The target was D-aminoacyl-tRNA deacylase from Candidatus Collierbacteria: MIAVVQNIDSGSVSFKNDSNSQRKSQMGLIVFLGVSKTDTERDVEKVSNKLLKLRVFPDSDQKMNLDIKSVGGEILLISQFTLLGNLKGNNRPDFTNAAEKELASNLYEQFADKLTEAGVRVTKGYFGEHMKIQVDLNGPVTIILDSEKL

The starting design was a 91-residue minibinder: GRRTITSDSDSDAVAAAFRAFVEGRLDLDDTVRSLPEGNASSMMDAVNRERDEYVREHGESPRLQIAFAEFLLLLLALLSGAVEIEISVSS

This is the structural model for those sequences.
Amino acid sequence: MIAVVQNIDSGSVSFKNDSNSQRKSQMGLIVFLGVSKTDTERDVEKVSNKLLKLRVFPDSDQKMNLDIKSVGGEILLISQFTLLGNLKGNNRPDFTNAAEKELASNLYEQFADKLTEAGVRVTKGYFGEHMKIQVDLNGPVTIILDSEKL
Amino acid sequence: GRRTITSDSDSDAVAAAFRAFVEGRLDLDDTVRSLPEGNASSMMDAVNRERDEYVREHGESPRLQIAFAEFLLLLLALLSGAVEIEISVSS
């Protein structure tokens, strides 16, 4: 399981051609979550726990000492469920791809639930849809979390 | 198919694309079409290692930090095929 994590001053997600579907997130993090076919609930636990403890926000001395809860930050959570299976652009849909989407959806929702249970406001993207994302990056600070390395 | 690329060769291709992007020389469409099938973990590792090497050669800079963040977002958007990302950067 991979999370690409970036500090944001603000962000939003909408359906590509429907601005009325826009969901906004304030200061905090944007997280792009990639789920592999072999991921499980253990991977969700490892990555979400590490994410919540990342010290990537500046303190009064401008040192990266604060975590997301300490700064009252929010998380904009975007699924990248097709990341590993669609690199070469095979456009033929099949039943295997639908099963992989279901697994990714389940783990993505569990990931969001873990963050919410920890007391962090989570704004979710539109899973499986064509999305338009706007981000105002802060820093920028970029962290890559990989459950296989935790 | 196309020439078989080992995991080290795939890493070299992504790393070269990142370096070219930092230096303003990247044709991203051609590079993405050449990338092997794989997972985002190995590609992100390659980009992260190349960023570290670039820092050793040239030092840390705001331009490198911006290029790293932008390249990762562009790579994620291309790999997804279903996401359009608009980026602004503030400090």

The site had two parts. The binder's C-terminal strand paired with the target's backbone from M131 to L137, while its third and fourth helices covered a largely nonpolar surface that included target V4, F32, L83, P140 and I144. All structures and binding outcomes were computed, and none was checked by experiment. Each variant was compared with the parent sequence, the best design up to that point.

The first variant, I5Y, altered a binder loop residue with no steady target contact. Predicted binding improved, and it became the parent sequence. The tyrosine made no steady contact either, but the pose shifted, bringing binder M44 onto target V4 and binder L73 onto target V135. The benefit may have been indirect.

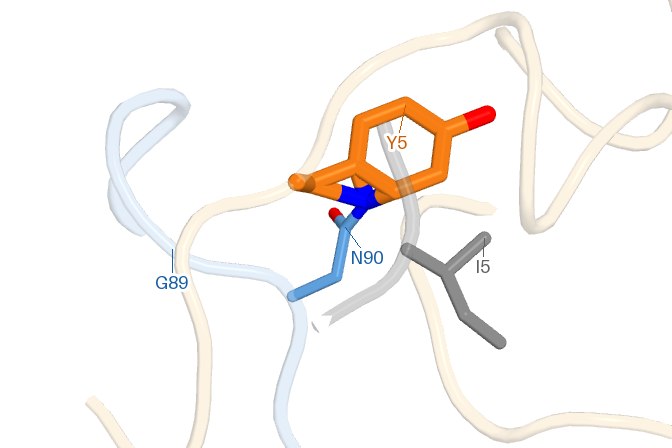
I5Y near target G89 and N90, with the old binder laid onto the new pose (old side chain gray, new orange, target residues blue). Throughout, dashed lines are the polar contacts of just the one model drawn; the text counts only contacts that most of the models share.

In Y5F/S41T/A82I/S88A, binder Y5 had been out of steady contact, S41 had grazed target I2 and L83, A82 had rested on target I133, and S88 had hydrogen-bonded to target D136. The variant was predicted to be a poorer binder. The new isoleucine added target M131, and the strand pairing survived, but alanine could not hydrogen-bond to the aspartate, one plausible cost.

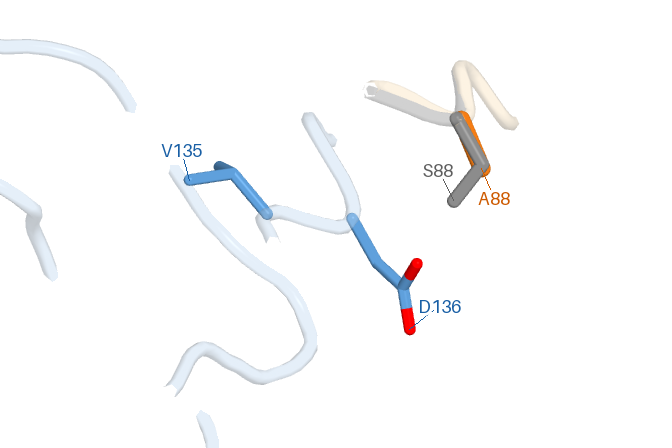
S88A beside target V135 and D136.

A40Q/I85Y enlarged an alanine packed against target Q80 and L83 and an isoleucine that brushed target I133. As a result, much predicted affinity was lost, and no reliable pose emerged. Either side chain could have crowded the interface.

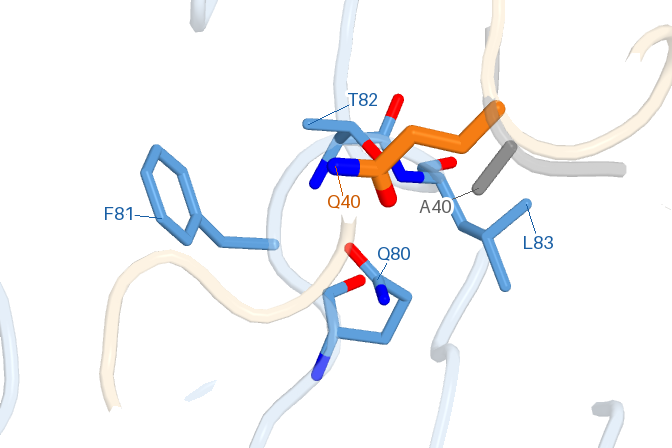
A40Q among target Q80, F81, T82 and L83, with the variant laid onto the earlier pose.

Next came N48D/L73V/L79M/A82M. Binder L73 had packed on target F32, V135 and L137, and A82 on target I133; N48 lay lightly against target I144, and L79 against target Q80 and T82. Computed affinity turned out lower. In a shifted pose, the methionines at 79 and 82 reached target L87 and F95, respectively, but V73 only skimmed target Q6. Shortening that leucine may have cost more nonpolar packing than the methionines supplied.

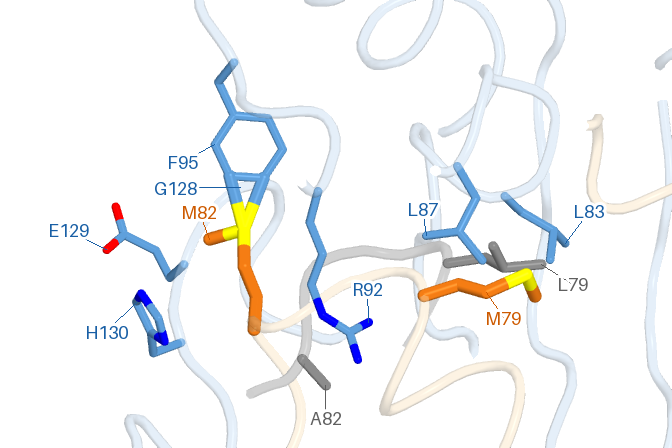
A82M and L79M near target L87, F95 and H130, with the old binder laid onto the new pose.

A69Q replaced a fourth-helix alanine that sat against target P140 and hydrogen-bonded through its backbone to target Q6. Predicted binding weakened sharply, leaving no dependable pose. A helix approaching this closely probably had little room for glutamine.

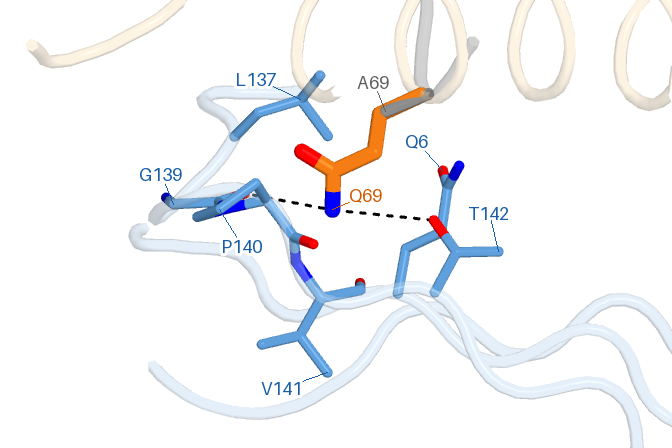
A69Q among target Q6, L137, P140 and T142.

L79F/E84D changed the leucine skirting target Q80 and T82 and a strand glutamate lying on target K16 and K132. This was expected to be a poorer binder than the parent sequence. The phenylalanine met target L87, and the shorter acid formed a salt bridge with K16 but left K132. Binder L73 also lost target V135 and L137, so the new contacts may not have repaid the old.

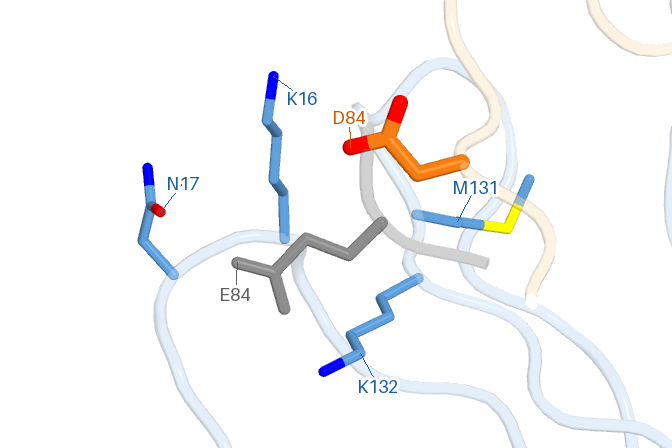
E84D beside target K16, N17, M131 and K132.

In E37R/A40V/A69Q/S91N, binder E37 had lacked a steady partner and S91 had just reached target G139, while the alanines occupied their sites at target L83 and P140. Modelled affinity fell steeply, and no trustworthy pose was found. A69Q had done as much alone, so little could be learned about the other replacements.

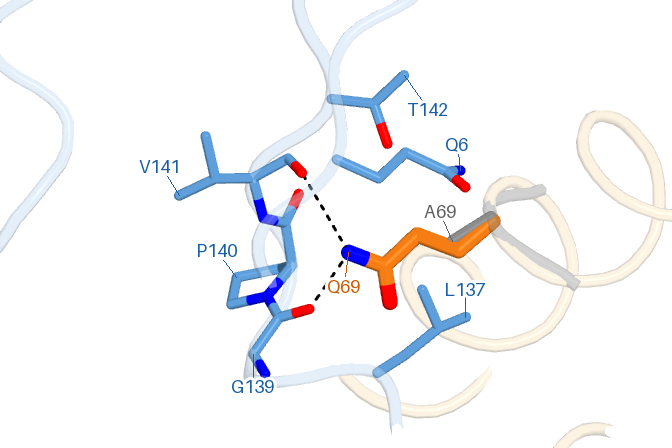
A69Q near target Q6, G139, P140 and V141.

E37Y/G38N/L79S/V89Y involved the same free glutamate, two residues glancing off target T82, and a strand valine packed on target L137. Predicted affinity turned out essentially unchanged, and the parent sequence was retained. The pose moved, and binder Y89 spanned target L137 and P140, while binder L73 lost target V135 and L137. Gains and losses perhaps cancelled.

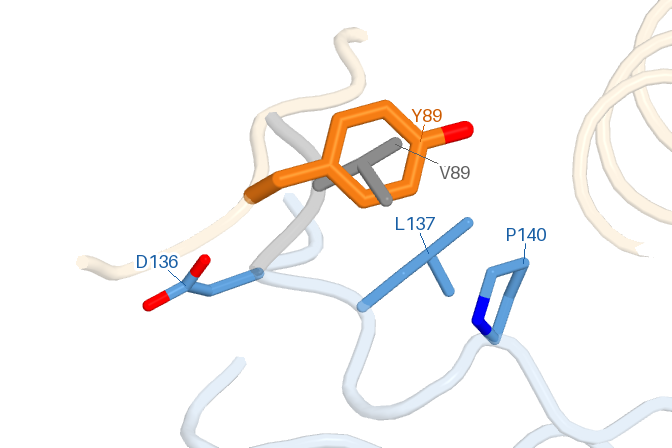
V89Y beside target D136, L137 and P140.

A40T, on its own, altered the alanine against target Q80 and L83. Computed binding weakened. The threonine packed on target T82 instead, suggesting that a branched side chain did not fit the alanine's niche in this background.

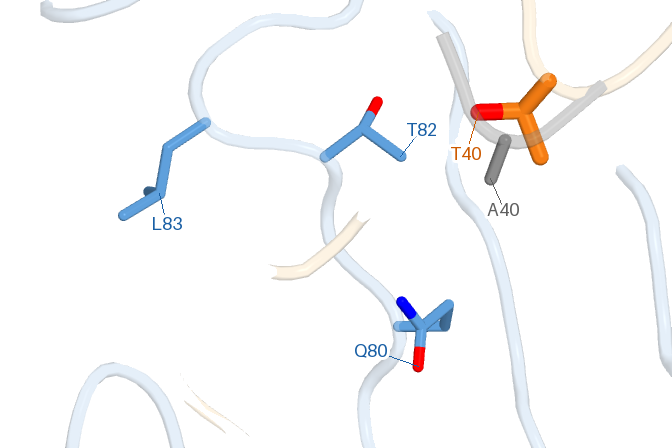
A40T beside target Q80, T82 and L83.

A40T/P62R/Q65R/A82N combined that replacement with changes to a proline without steady contact, a glutamine grazing target P140, and the alanine on target I133. The variant was predicted to be a better binder and became the parent sequence. Binder T40 now packed on target L83 and R65 on target P140, while N82 lay on target H130 and paired its backbone with target M131. Binder D45 gained a salt bridge to target K149. Since A40T alone had been unfavorable, its companions probably compensated or changed its setting.

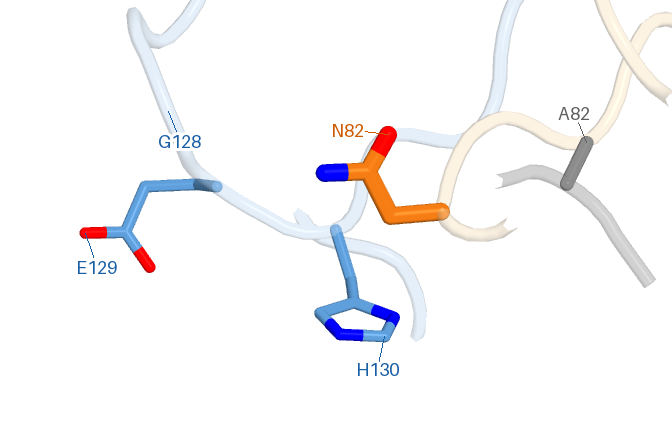
A82N beside target G128, E129 and H130, with the old binder laid onto the new pose.

In N48Q/V83L, the asparagine had packed on target I144 and the strand valine on target I133. Predicted affinity was gained, and both replacements were carried forward. The glutamine hardly touched I144, but the leucine reached target F32 and M131, and binder I85 settled on I133. Fuller nonpolar packing beside the strand was a likely explanation, although neither replacement was tested alone.

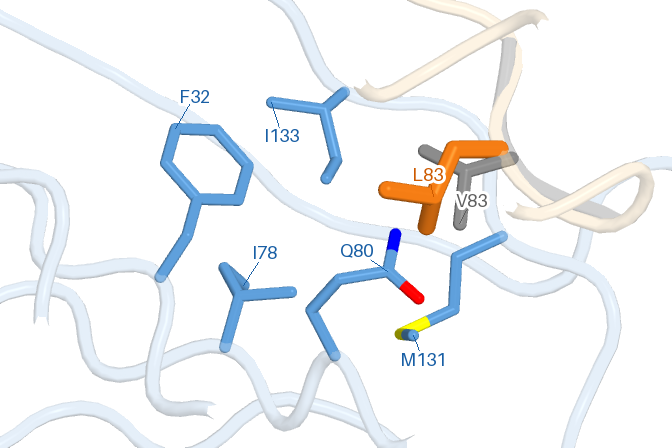
V83L among target F32, I78, Q80, M131 and I133.

A69Q was then made in this parent sequence, where the alanine still met target Q6 and P140. Computed affinity turned out far lower. This time a pose was obtained, with the glutamine hydrogen-bonded to the backbone of target G139 and V141. However, it no longer packed on P140, binder I66 also left that proline, and binder L72 left target I144. The added bulk apparently unseated the helix despite the new hydrogen bonds.

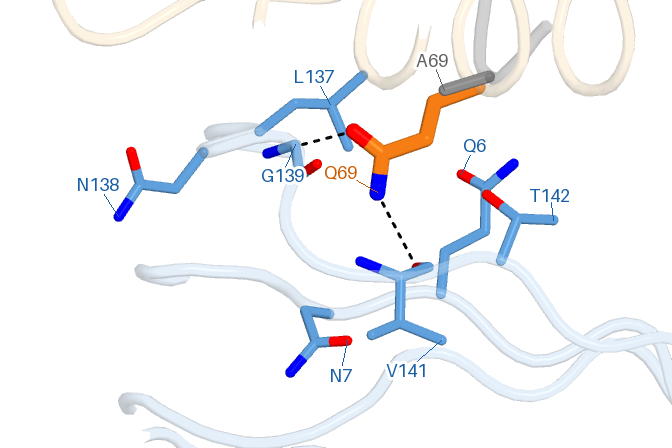
A69Q among target Q6, L137, G139 and V141.

M44Q/Q48L/E86L changed two helix residues loosely touching target I144 and a glutamate that formed a salt bridge with target K132 and a hydrogen bond with target Q134. Predicted binding weakened. Binder L48 packed on I144, but L86 kept only packing and backbone pairing. The lost polar bonds, or the polar Q44 facing a nonpolar patch, could have been responsible.

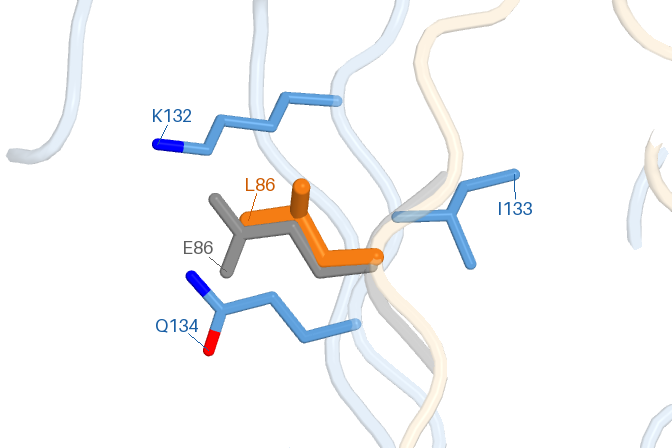
E86L beside target K132, I133 and Q134.

I66W/N82W replaced an isoleucine on target P140 and an asparagine that packed on target H130 and hydrogen-bonded to the backbone of target E129. The model indicated a poorer binder. The tryptophans reached target L137 and F95, respectively, but the E129 bond disappeared, as did the bond from binder S88 to target D136. The large rings may have disturbed the neighboring fit.

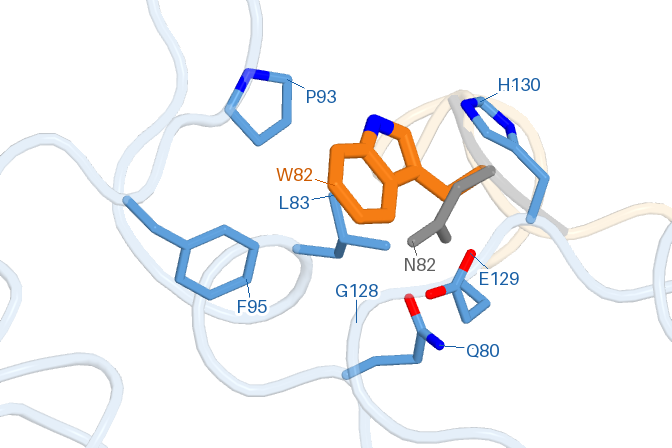
N82W near target F95, G128, E129 and H130.

T40V removed a hydroxyl from a residue that hydrogen-bonded to the backbone of target T82 and packed on target L83. Predicted affinity was neither gained nor lost, and threonine was kept. The similarly shaped valine preserved the packing, implying that the hydrogen bond contributed little overall.

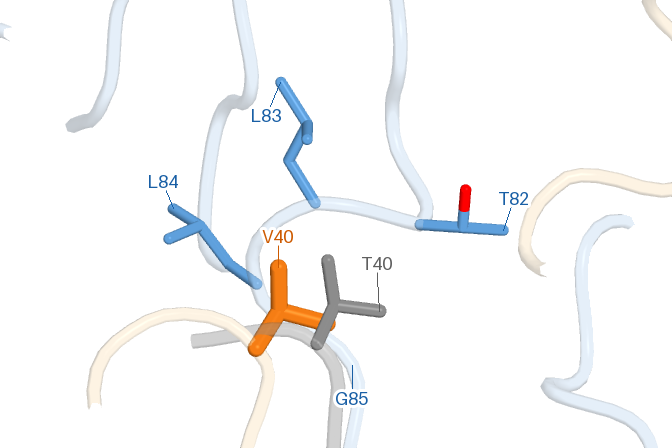
T40V beside target T82, L83, L84 and G85.

In M44L/E70Q/L72V, the methionine had brushed target L83 and I144, the glutamate had no steady contact, and the leucine had packed on target I144. Computed affinity turned out higher, and the variant became the parent sequence. Binder L44 took over I144, V72 moved to target T142, and Q70 remained free. Binder L76 gained a backbone hydrogen bond to target Q80, and binder L79 met target L87. The helices may have seated better through these combined changes.

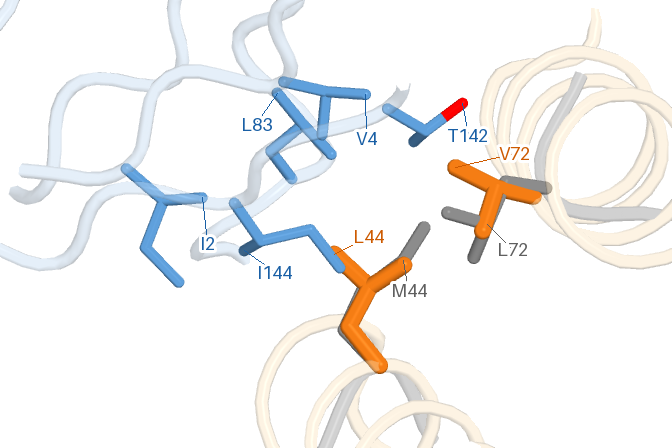
L72V and M44L near target I2, V4, L83, T142 and I144.

This was the best design overall, predicted to bind far better than the starting one and with a confidently modelled interface: GRRTYTSDSDSDAVAAAFRAFVEGRLDLDDTVRSLPEGNTSSMLDAVQRERDEYVREHGESRRLRIAFAQFVLLLLALLSGNLEIEISVSS

It carried I5Y/A40T/M44L/N48Q/P62R/Q65R/E70Q/L72V/A82N/V83L. By this stage binder Y5 packed on target N86 and K88.

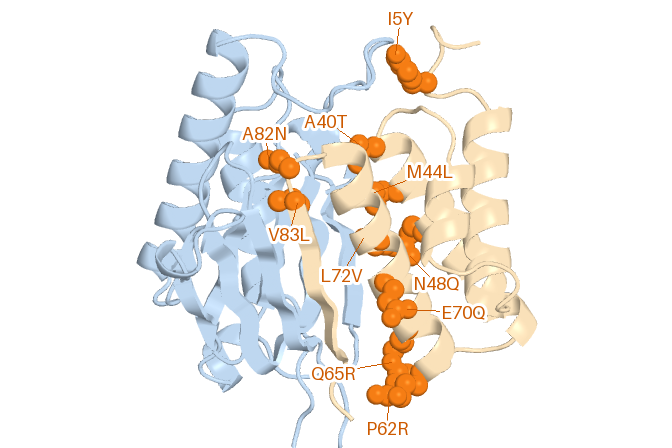
The final complex, with the target pale blue, the binder pale orange, and side chains differing from the start as orange spheres.

The predictions favored a binder that paired a strand with target M131 to L137 and seated its helices closely alongside. On the strand, they favored nonpolar side chains at binder 83, 85 and 87, facing target F32, M131, I133, V135 and L137, and hydrogen-bonding ones at 86 and 88, facing target Q134 and D136. Asparagine at 82 suited the adjoining target loop. On the helices, the best design used leucines at 44, 73 and 76 to cover target I144, F32 and V4, valine at 72 against target T142, and threonine at 40 against target L83, where valine served equally well.

The clearest preference was for keeping alanine at binder 69, against target Q6 and P140, and avoiding glutamine there. Less certainly, because they came in combinations, the predictions disfavored bulky nonpolar residues at 82, glutamine at 40, a shorter side chain at 73, and removal of the polar groups at 86 and 88.